# Mutating a minibinder against a Streptomyces carrier domain

The target is a carrier domain-containing protein from Streptomyces.

Target sequence: MTAAGEVMTETTPLTQERIVRWFADFLAEILDTSPEAIDPTAPLDQLGADSATVLVICARLREDLGARVRPKDVLQHFTAEGVARYLAGPVPAKG

Starting binder sequence: DEEEEEEEEEENIEELKEILKEELKELISILKEKIRRDADSSNPRARRLIELTIELLEELIEDVEESDDEDYLEKLLKIVEGFLKKLR

Backbone model:
Amino acid sequence: MTAAGEVMTETTPLTQERIVRWFADFLAEILDTSPEAIDPTAPLDQLGADSATVLVICARLREDLGARVRPKDVLQHFTAEGVARYLAGPVPAKG
Amino acid sequence: DEEEEEEEEEENIEELKEILKEELKELISILKEKIRRDADSSNPRARRLIELTIELLEELIEDVEESDDEDYLEKLLKIVEGFLKKLR
Repeated sequence: MTAAGEVMTETTPLTQERIVRWFADFLAEILDTSPEAIDPTAPLDQLGADSATVLVICARLREDLGARVRPKDVLQHFTAEGVARYLAGPVPAKG
Repeated sequence: DEEEEEEEEEENIEELKEILKEELKELISILKEKIRRDADSSNPRARRLIELTIELLEELIEDVEESDDEDYLEKLLKIVEGFLKKLR
């Protein structure tokens, strides 16, 4: 019997929807609130994330989703939806 | 006066790079010491996250050396100083 939160397989594609869901769960835990309270279009600092949280996000994305993300990528898009769209896309946004 | 502005910008970027590299190395040192002190820690997830953070910081040193983007370097400085403040 697999745990509900660990049903995701190691080969599941990294989609924007998956990453946004990850952000909602992550930020809810950090801010001690529910995932429903997390607005994915709000700037991360308005949600209460501080500057140190950027590095934590990068480390957690690598550990939890295998996404190779840089602090630059988080700073440039600065919302859960923006980062998720960037990571799900195969091409640099302004390339 | 225009030559002074151009030289001031280059000196500012170079100063930012030096400050950032020094603070990144300090942050890495602090985190490595935490792993050493907490070798008996019962929280392997926290340890793994610290190890990933160290890896990220080592990559950032290279990125800082290669960057000419003053705005990015300033934002990165705020991130690094914020993290140092939490660890001290």

All structures and outcomes here are computed predictions, and none has been confirmed by experiment.

## Trial 1: Alanine in place of Leu56

What happens when this leucine in the binder's second helix shrinks?

Prediction: Computed binding goes down sharply. Leu56 rests against the target's Cys58, Ala59 and Arg62, and the alanine variant cannot be placed reliably on the target. The starting sequence may depend on that nonpolar contact, and it remains the best design so far.

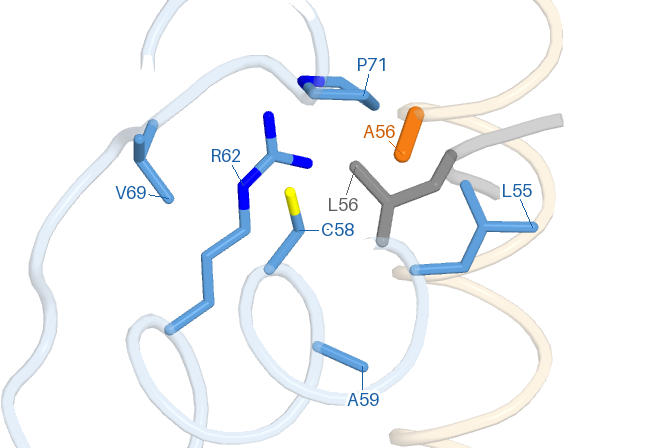
Alanine in place of Leu56 near target Cys58, Ala59 and Arg62, with the old side chain gray, the new one orange and target residues blue. Here and below, any dashes link polar atoms that lie close in one sampled model; the text counts only contacts that most of the models share.

## Trial 2: Histidine in place of Arg48, valine in place of Leu56, tryptophan in place of Tyr72, alanine in place of Phe83

How do these mutations across the second and third helices fare?

Prediction: The variant ranks lower. His48 trades a salt bridge with target Glu63 for a hydrogen bond, and Ala83 touches target Ser51 where phenylalanine covered Ala52 and Leu55. Val56 still meets target Cys58 and Ala59, while Trp72 gains target Leu75 and Gln76. The losses seem to outweigh the gains, though no mutation is isolated.

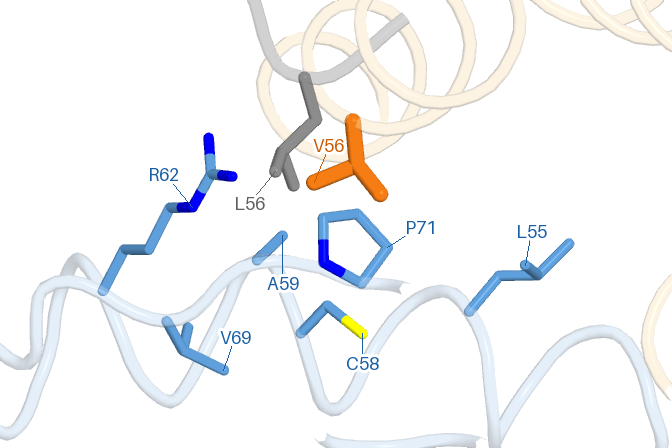
Valine in place of Leu56, near target Cys58, Ala59 and Pro71.

## Trial 3: Alanine in place of Leu24

Does a smaller side chain in the first helix matter?

Prediction: The mutation is predicted to stabilize the complex, and it is carried forward. Neither side chain holds a lasting contact with the target. Elsewhere, binder Leu52 gains target Ala59 and binder Leu60 loses target Pro71, but these shifts do not clearly explain the gain.

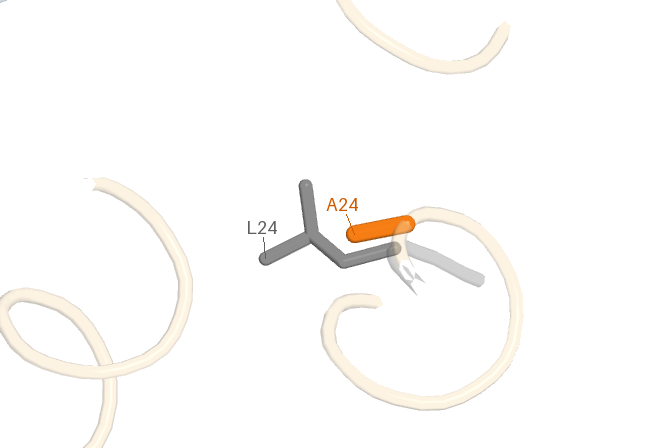
Alanine in place of Leu24, with no target residue close enough to draw.

## Trial 4: Histidine in place of Arg48, aspartate in place of Glu55, arginine in place of Glu59, methionine in place of Phe83

What comes of changing three charged residues and an aromatic one?

Prediction: The set is expected to reduce affinity greatly. No dependable bound structure emerges. Binder Glu59 had paired with target Arg62 and Arg68, which could repel an arginine. The binder's Arg48 salt bridge and Phe83 ring also go, so the cause stays open.

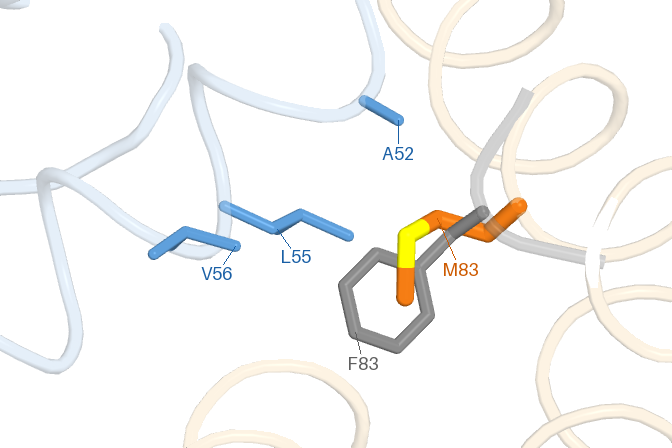
Methionine in place of Phe83, near target Ala52, Leu55 and Val56.

## Trial 5: Lysine in place of Arg45, aspartate in place of Glu59, glutamate in place of Asp63, isoleucine in place of Phe83

What if shapes change while every charge stays the same?

Prediction: Computed binding goes down. Binder position 45 loses its salt bridge to target Asp64, position 59 those to target Arg62 and Arg68, and position 63 the one to target Lys72. Ile83 keeps phenylalanine's partners. Ion pairs probably need suitable reach and geometry as well as charge.

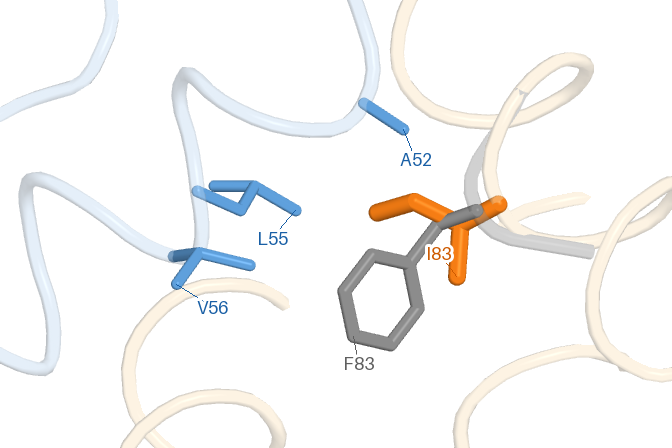
Isoleucine in place of Phe83, beside target Ala52, Leu55 and Val56.

## Trial 6: Asparagine in place of Leu52, alanine in place of Leu56, valine in place of Ile79, threonine in place of Gly82

How does reshaping uncharged positions on the second and third helices play out?

Prediction: The combination is expected to enhance affinity, and all four mutations join the best design so far. Asn52 hydrogen-bonds to the backbone of target Ala59, and Ala56 sits against target Cys58 and Pro71. Val79 keeps target Ser51, Val54 and Leu55 but releases Leu75. Thr82 meets target Asp50 and Ala52, where glycine hardly reached.

Ala56 alone ranked far lower in trial 1, so its effect evidently depends on the surrounding sequence. The helices may now settle differently, since binder Arg45, Leu60 and Asp63 also gain packing contacts.

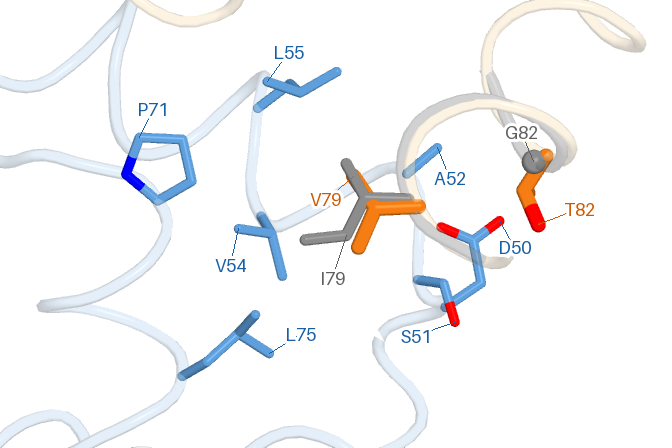
Valine in place of Ile79 and threonine in place of Gly82, near target Asp50, Ser51, Ala52, Val54 and Leu55.

## Trial 7: Glutamate in place of Lys86

What does reversing a charge late in the third helix do?

Prediction: The ranking is about the same, and Lys86 stays. Its salt bridge with target Asp50 gives way to two neighboring negative charges, while binder Val79 picks up target Leu75. The bridge may be worth little, or the new packing may offset its loss.

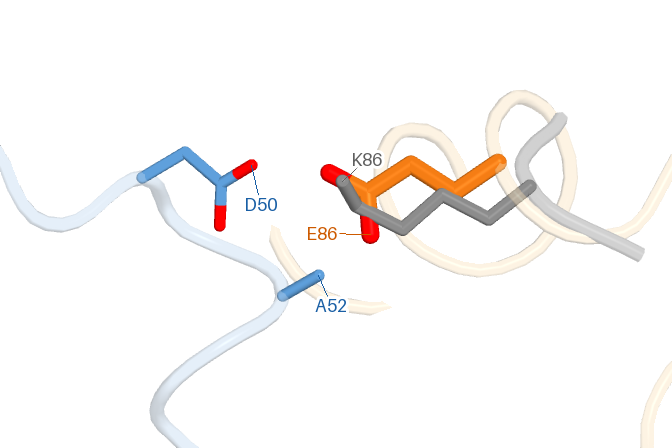
Glutamate in place of Lys86, near target Asp50 and Ala52.

## Trial 8: Tyrosine in place of Arg45

How does an aromatic ring fare at this second-helix position?

Prediction: Computed binding holds about level, so Arg45 remains. Arginine pairs with target Asp64 but lies near the positive target Arg60. Tyrosine hydrogen-bonds to both, plausibly an even trade.

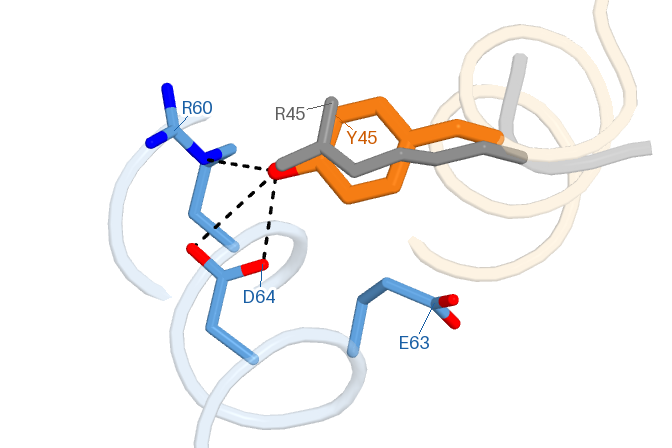
Tyrosine in place of Arg45, near target Arg60, Glu63 and Asp64.

## Trial 9: Aspartate in place of Leu49

What if this second-helix leucine becomes an acid?

Prediction: The mutation is predicted to destabilize the complex. Asp49 forms a salt bridge with target Arg60 but gives up leucine's packing against target Ala59, Arg60 and Glu63. Binder Ala56 also loses target Cys58. The ion pair probably cannot repay the lost packing and the cost of drawing a charge out of water.

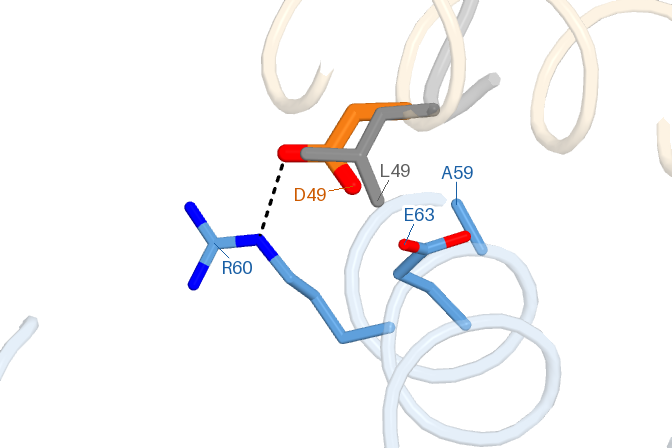
Aspartate in place of Leu49, near target Ala59, Arg60 and Glu63.

## Trial 10: Histidine in place of Arg45, lysine in place of Asn52, lysine in place of Glu55, leucine in place of Asp63

What follows from making the second helix more positive overall?

Prediction: The variant ranks far lower. Its position on the target is uncertain. Binder Asn52 and Glu55 both contacted target Arg62, so two lysines there might crowd positive charge together. Losing the asparagine's hydrogen bond, or either of the other mutations, could also contribute.

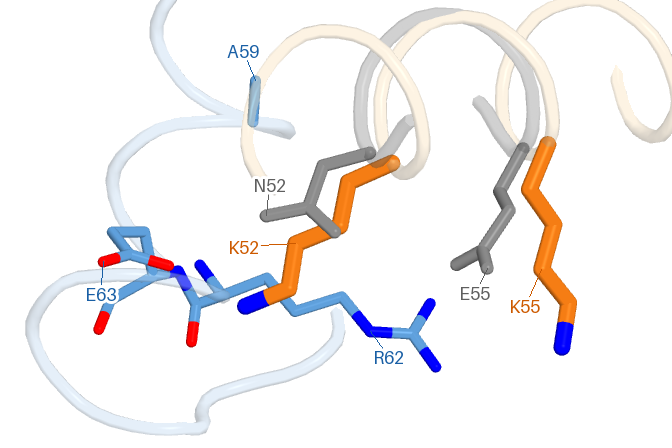
Lysines in place of Asn52 and Glu55, laid onto the earlier design's pose near target Ala59, Arg62 and Glu63.

## Trial 11: Glutamine in place of Glu55

Does neutralizing this second-helix acid make a difference?

Prediction: Expected affinity is essentially unchanged, and Glu55 is retained. A hydrogen bond to target Arg62 replaces the salt bridge, suggesting that this charge is dispensable.

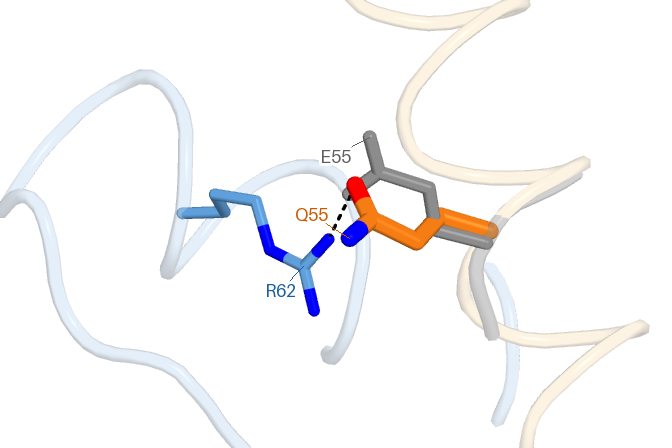
Glutamine in place of Glu55, beside target Arg62.

## Trial 12: Alanine in place of Leu57

What is the effect of trimming this second-helix leucine?

Prediction: The variant ranks about level and is not adopted. Leucine leans on target Leu55, which alanine only grazes. Binder Val79 and Phe83 also cover that residue, perhaps making the contact redundant.

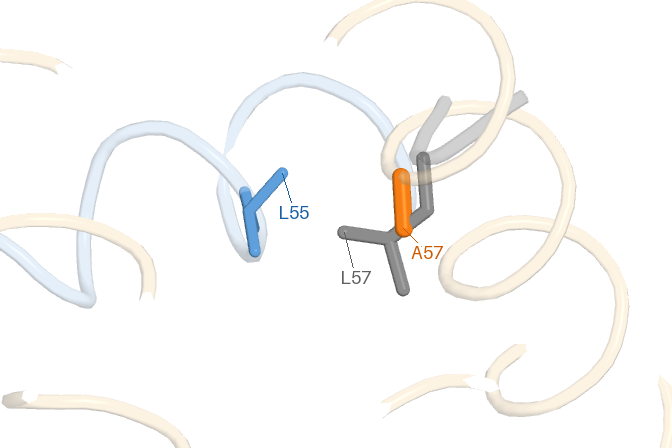
Alanine in place of Leu57, near target Leu55.

## Trial 13: Methionine in place of Glu59

What if this second-helix acid becomes long and nonpolar?

Prediction: Modelled stability barely moves, so Glu59 stays. Methionine loses the salt bridge with target Arg68 but still lies against target Arg70. That packing may be enough to make up for the missing charge.

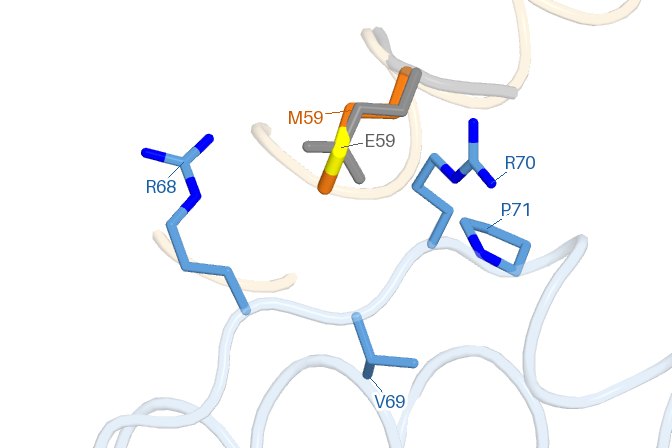
Methionine in place of Glu59, near target Arg68, Val69, Arg70 and Pro71.

## Trial 14: Tyrosine in place of Asn52, isoleucine in place of Glu59, lysine in place of Val79, asparagine in place of Lys86

How does redistributing bulk and charge over two helices turn out?

Prediction: The set is predicted to destabilize the complex severely. Tyr52 lacks the hydrogen bond to target Ala59, and Ile59 and Asn86 each forfeit a salt bridge. Lys79 brings a charged side chain against the target's nonpolar Val54 and Leu75. That mismatch is a plausible cost, although it is not tested alone.

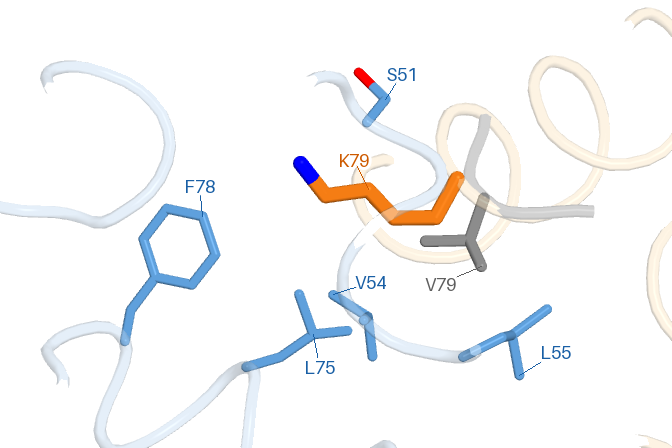
Lysine in place of Val79, near target Ser51, Val54, Leu55, Leu75 and Phe78.

## Trial 15: Isoleucine in place of Leu60

Does side-chain branching matter at this second-helix position?

Prediction: Computed binding is much the same, and Leu60 is kept. Both isomers touch target Pro71, whose ring appears to accept either nonpolar shape.

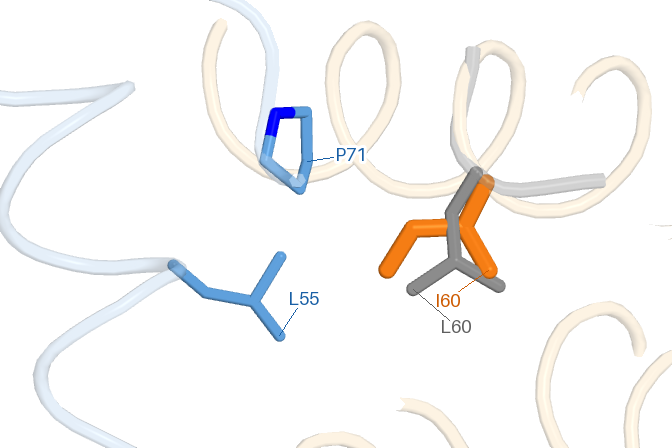
Isoleucine in place of Leu60, near target Leu55 and Pro71.

## Trial 16: Serine in place of Asp1

What happens when the binder's first residue loses its acidic group?

Prediction: The variant ranks higher and becomes the best design so far. This loop position has no persistent contact with the target before or after, so the contacts offer no explanation.

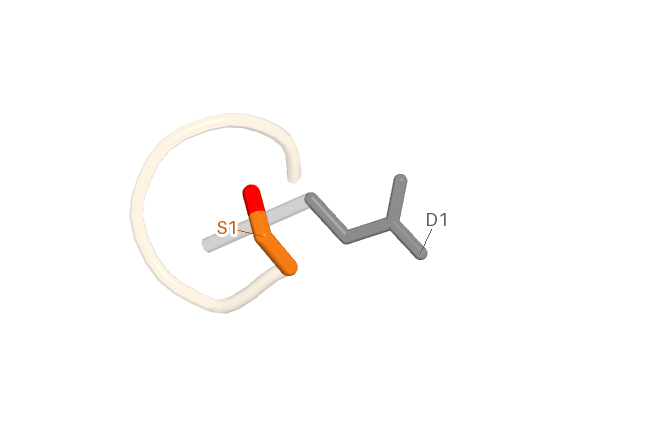
Serine in place of Asp1, with no target residue near enough to show.

## Trial 17: Lysine in place of Glu55

What does this second-helix charge reversal do by itself?

Prediction: Affinity is expected to stay about the same, and Glu55 remains. Lysine loses the salt bridge with target Arg62 but rests against it despite their like charges. This mutation alone is therefore unlikely to explain trial 10.

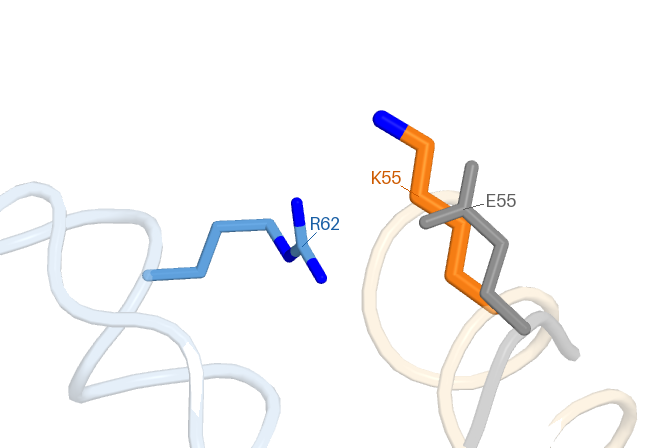
Lysine in place of Glu55, beside target Arg62.

## Trial 18: Asparagine in place of Arg45, asparagine in place of Leu49, isoleucine in place of Leu60, isoleucine in place of Phe83

How do two amides and two isoleucines fare together on the second and third helices?

Prediction: Computed binding goes down steeply. The complex is too uncertain to show new contacts. Ile60 was neutral alone, whereas a polar residue at binder position 49 also ranked lower in trial 9. That makes Asn49 a suspect, without clearing Asn45 or Ile83.

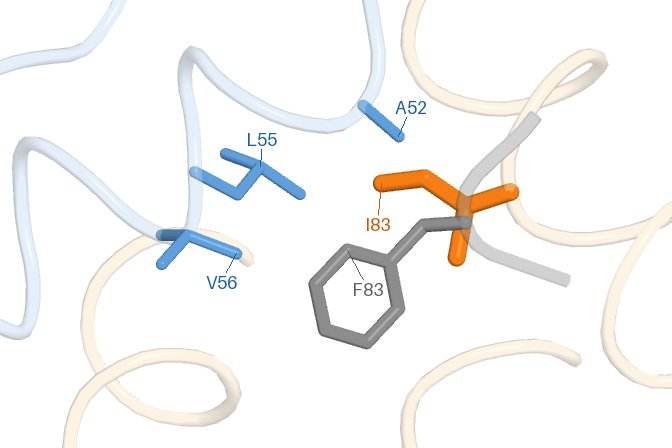
Isoleucine in place of Phe83, near target Ala52, Leu55 and Val56.

## Trial 19: Isoleucine in place of Arg45, lysine in place of Arg48, tyrosine in place of Ala56, phenylalanine in place of Glu59

What if the second helix gives up two arginines and takes on two rings?

Prediction: These mutations are expected to reduce affinity substantially. No trustworthy binding arrangement results. Tyrosine may be too large for alanine's space beside target Cys58 and Pro71, and the salt bridges from binder positions 45 and 59 can no longer form.

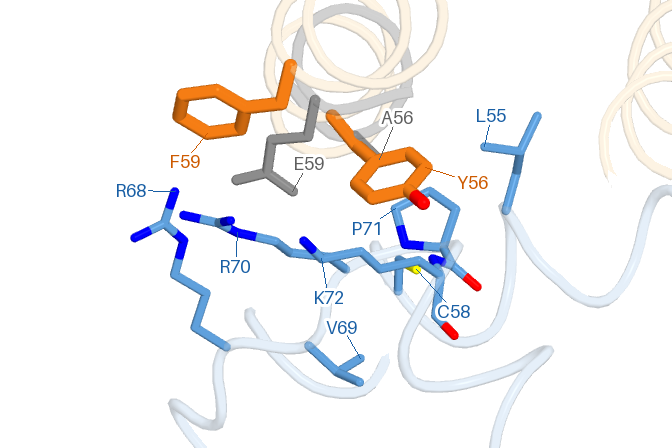
Tyrosine in place of Ala56 and phenylalanine in place of Glu59, laid onto the earlier design's pose near target Cys58, Arg68, Arg70 and Pro71.

## The final design

The best design overall comes from trial 16 and ranks far higher than the start. It carries Ser1, Ala24, Asn52, Ala56, Val79 and Thr82.

Final binder sequence: SEEEEEEEEEENIEELKEILKEEAKELISILKEKIRRDADSSNPRARRLIENTIEALEELIEDVEESDDEDYLEKLLKVVETFLKKLR

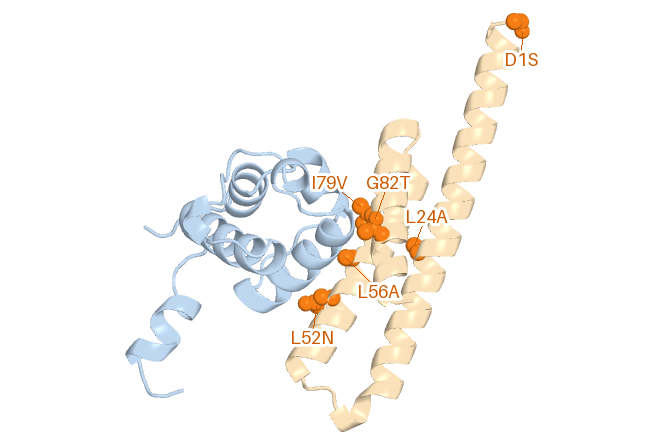
The whole final complex, with the target pale blue, the binder pale orange and side chains that differ from the start as orange spheres.

## What this target wants from a binder

The predictions favor a largely nonpolar interface built from two helices. On the second helix, binder Leu49 covers target Ala59, Arg60 and Glu63, and leucine or isoleucine at position 60 meets target Pro71. On the third, Val79 and Phe83 cover the target's Ser51, Ala52, Val54 and Leu55, while Tyr72 lies against target Lys72 and Leu75. Every variant lacking Phe83 ranks lower, though each has other mutations too. The binder's hydrogen-bonding Asn52, small Ala56, and compact Val79 and Thr82 are favored as a group.

Around this core, binder Arg45 and Arg48 pair with target Asp64 and Glu63 respectively, and binder Glu59 with target Arg62 and Arg68. Binder positions 45, 55, 59 and 86 can each give up a salt bridge with little change in computed binding. The gains from Ser1 and Ala24 suggest that positions outside the interface also deserve a look.

The predictions argue against a short polar residue at binder position 49, shrinking Leu56 alone in the starting sequence, and disturbing several salt bridges at once. Less certainly, they also disfavor a charge at binder position 79 or a large ring at 56.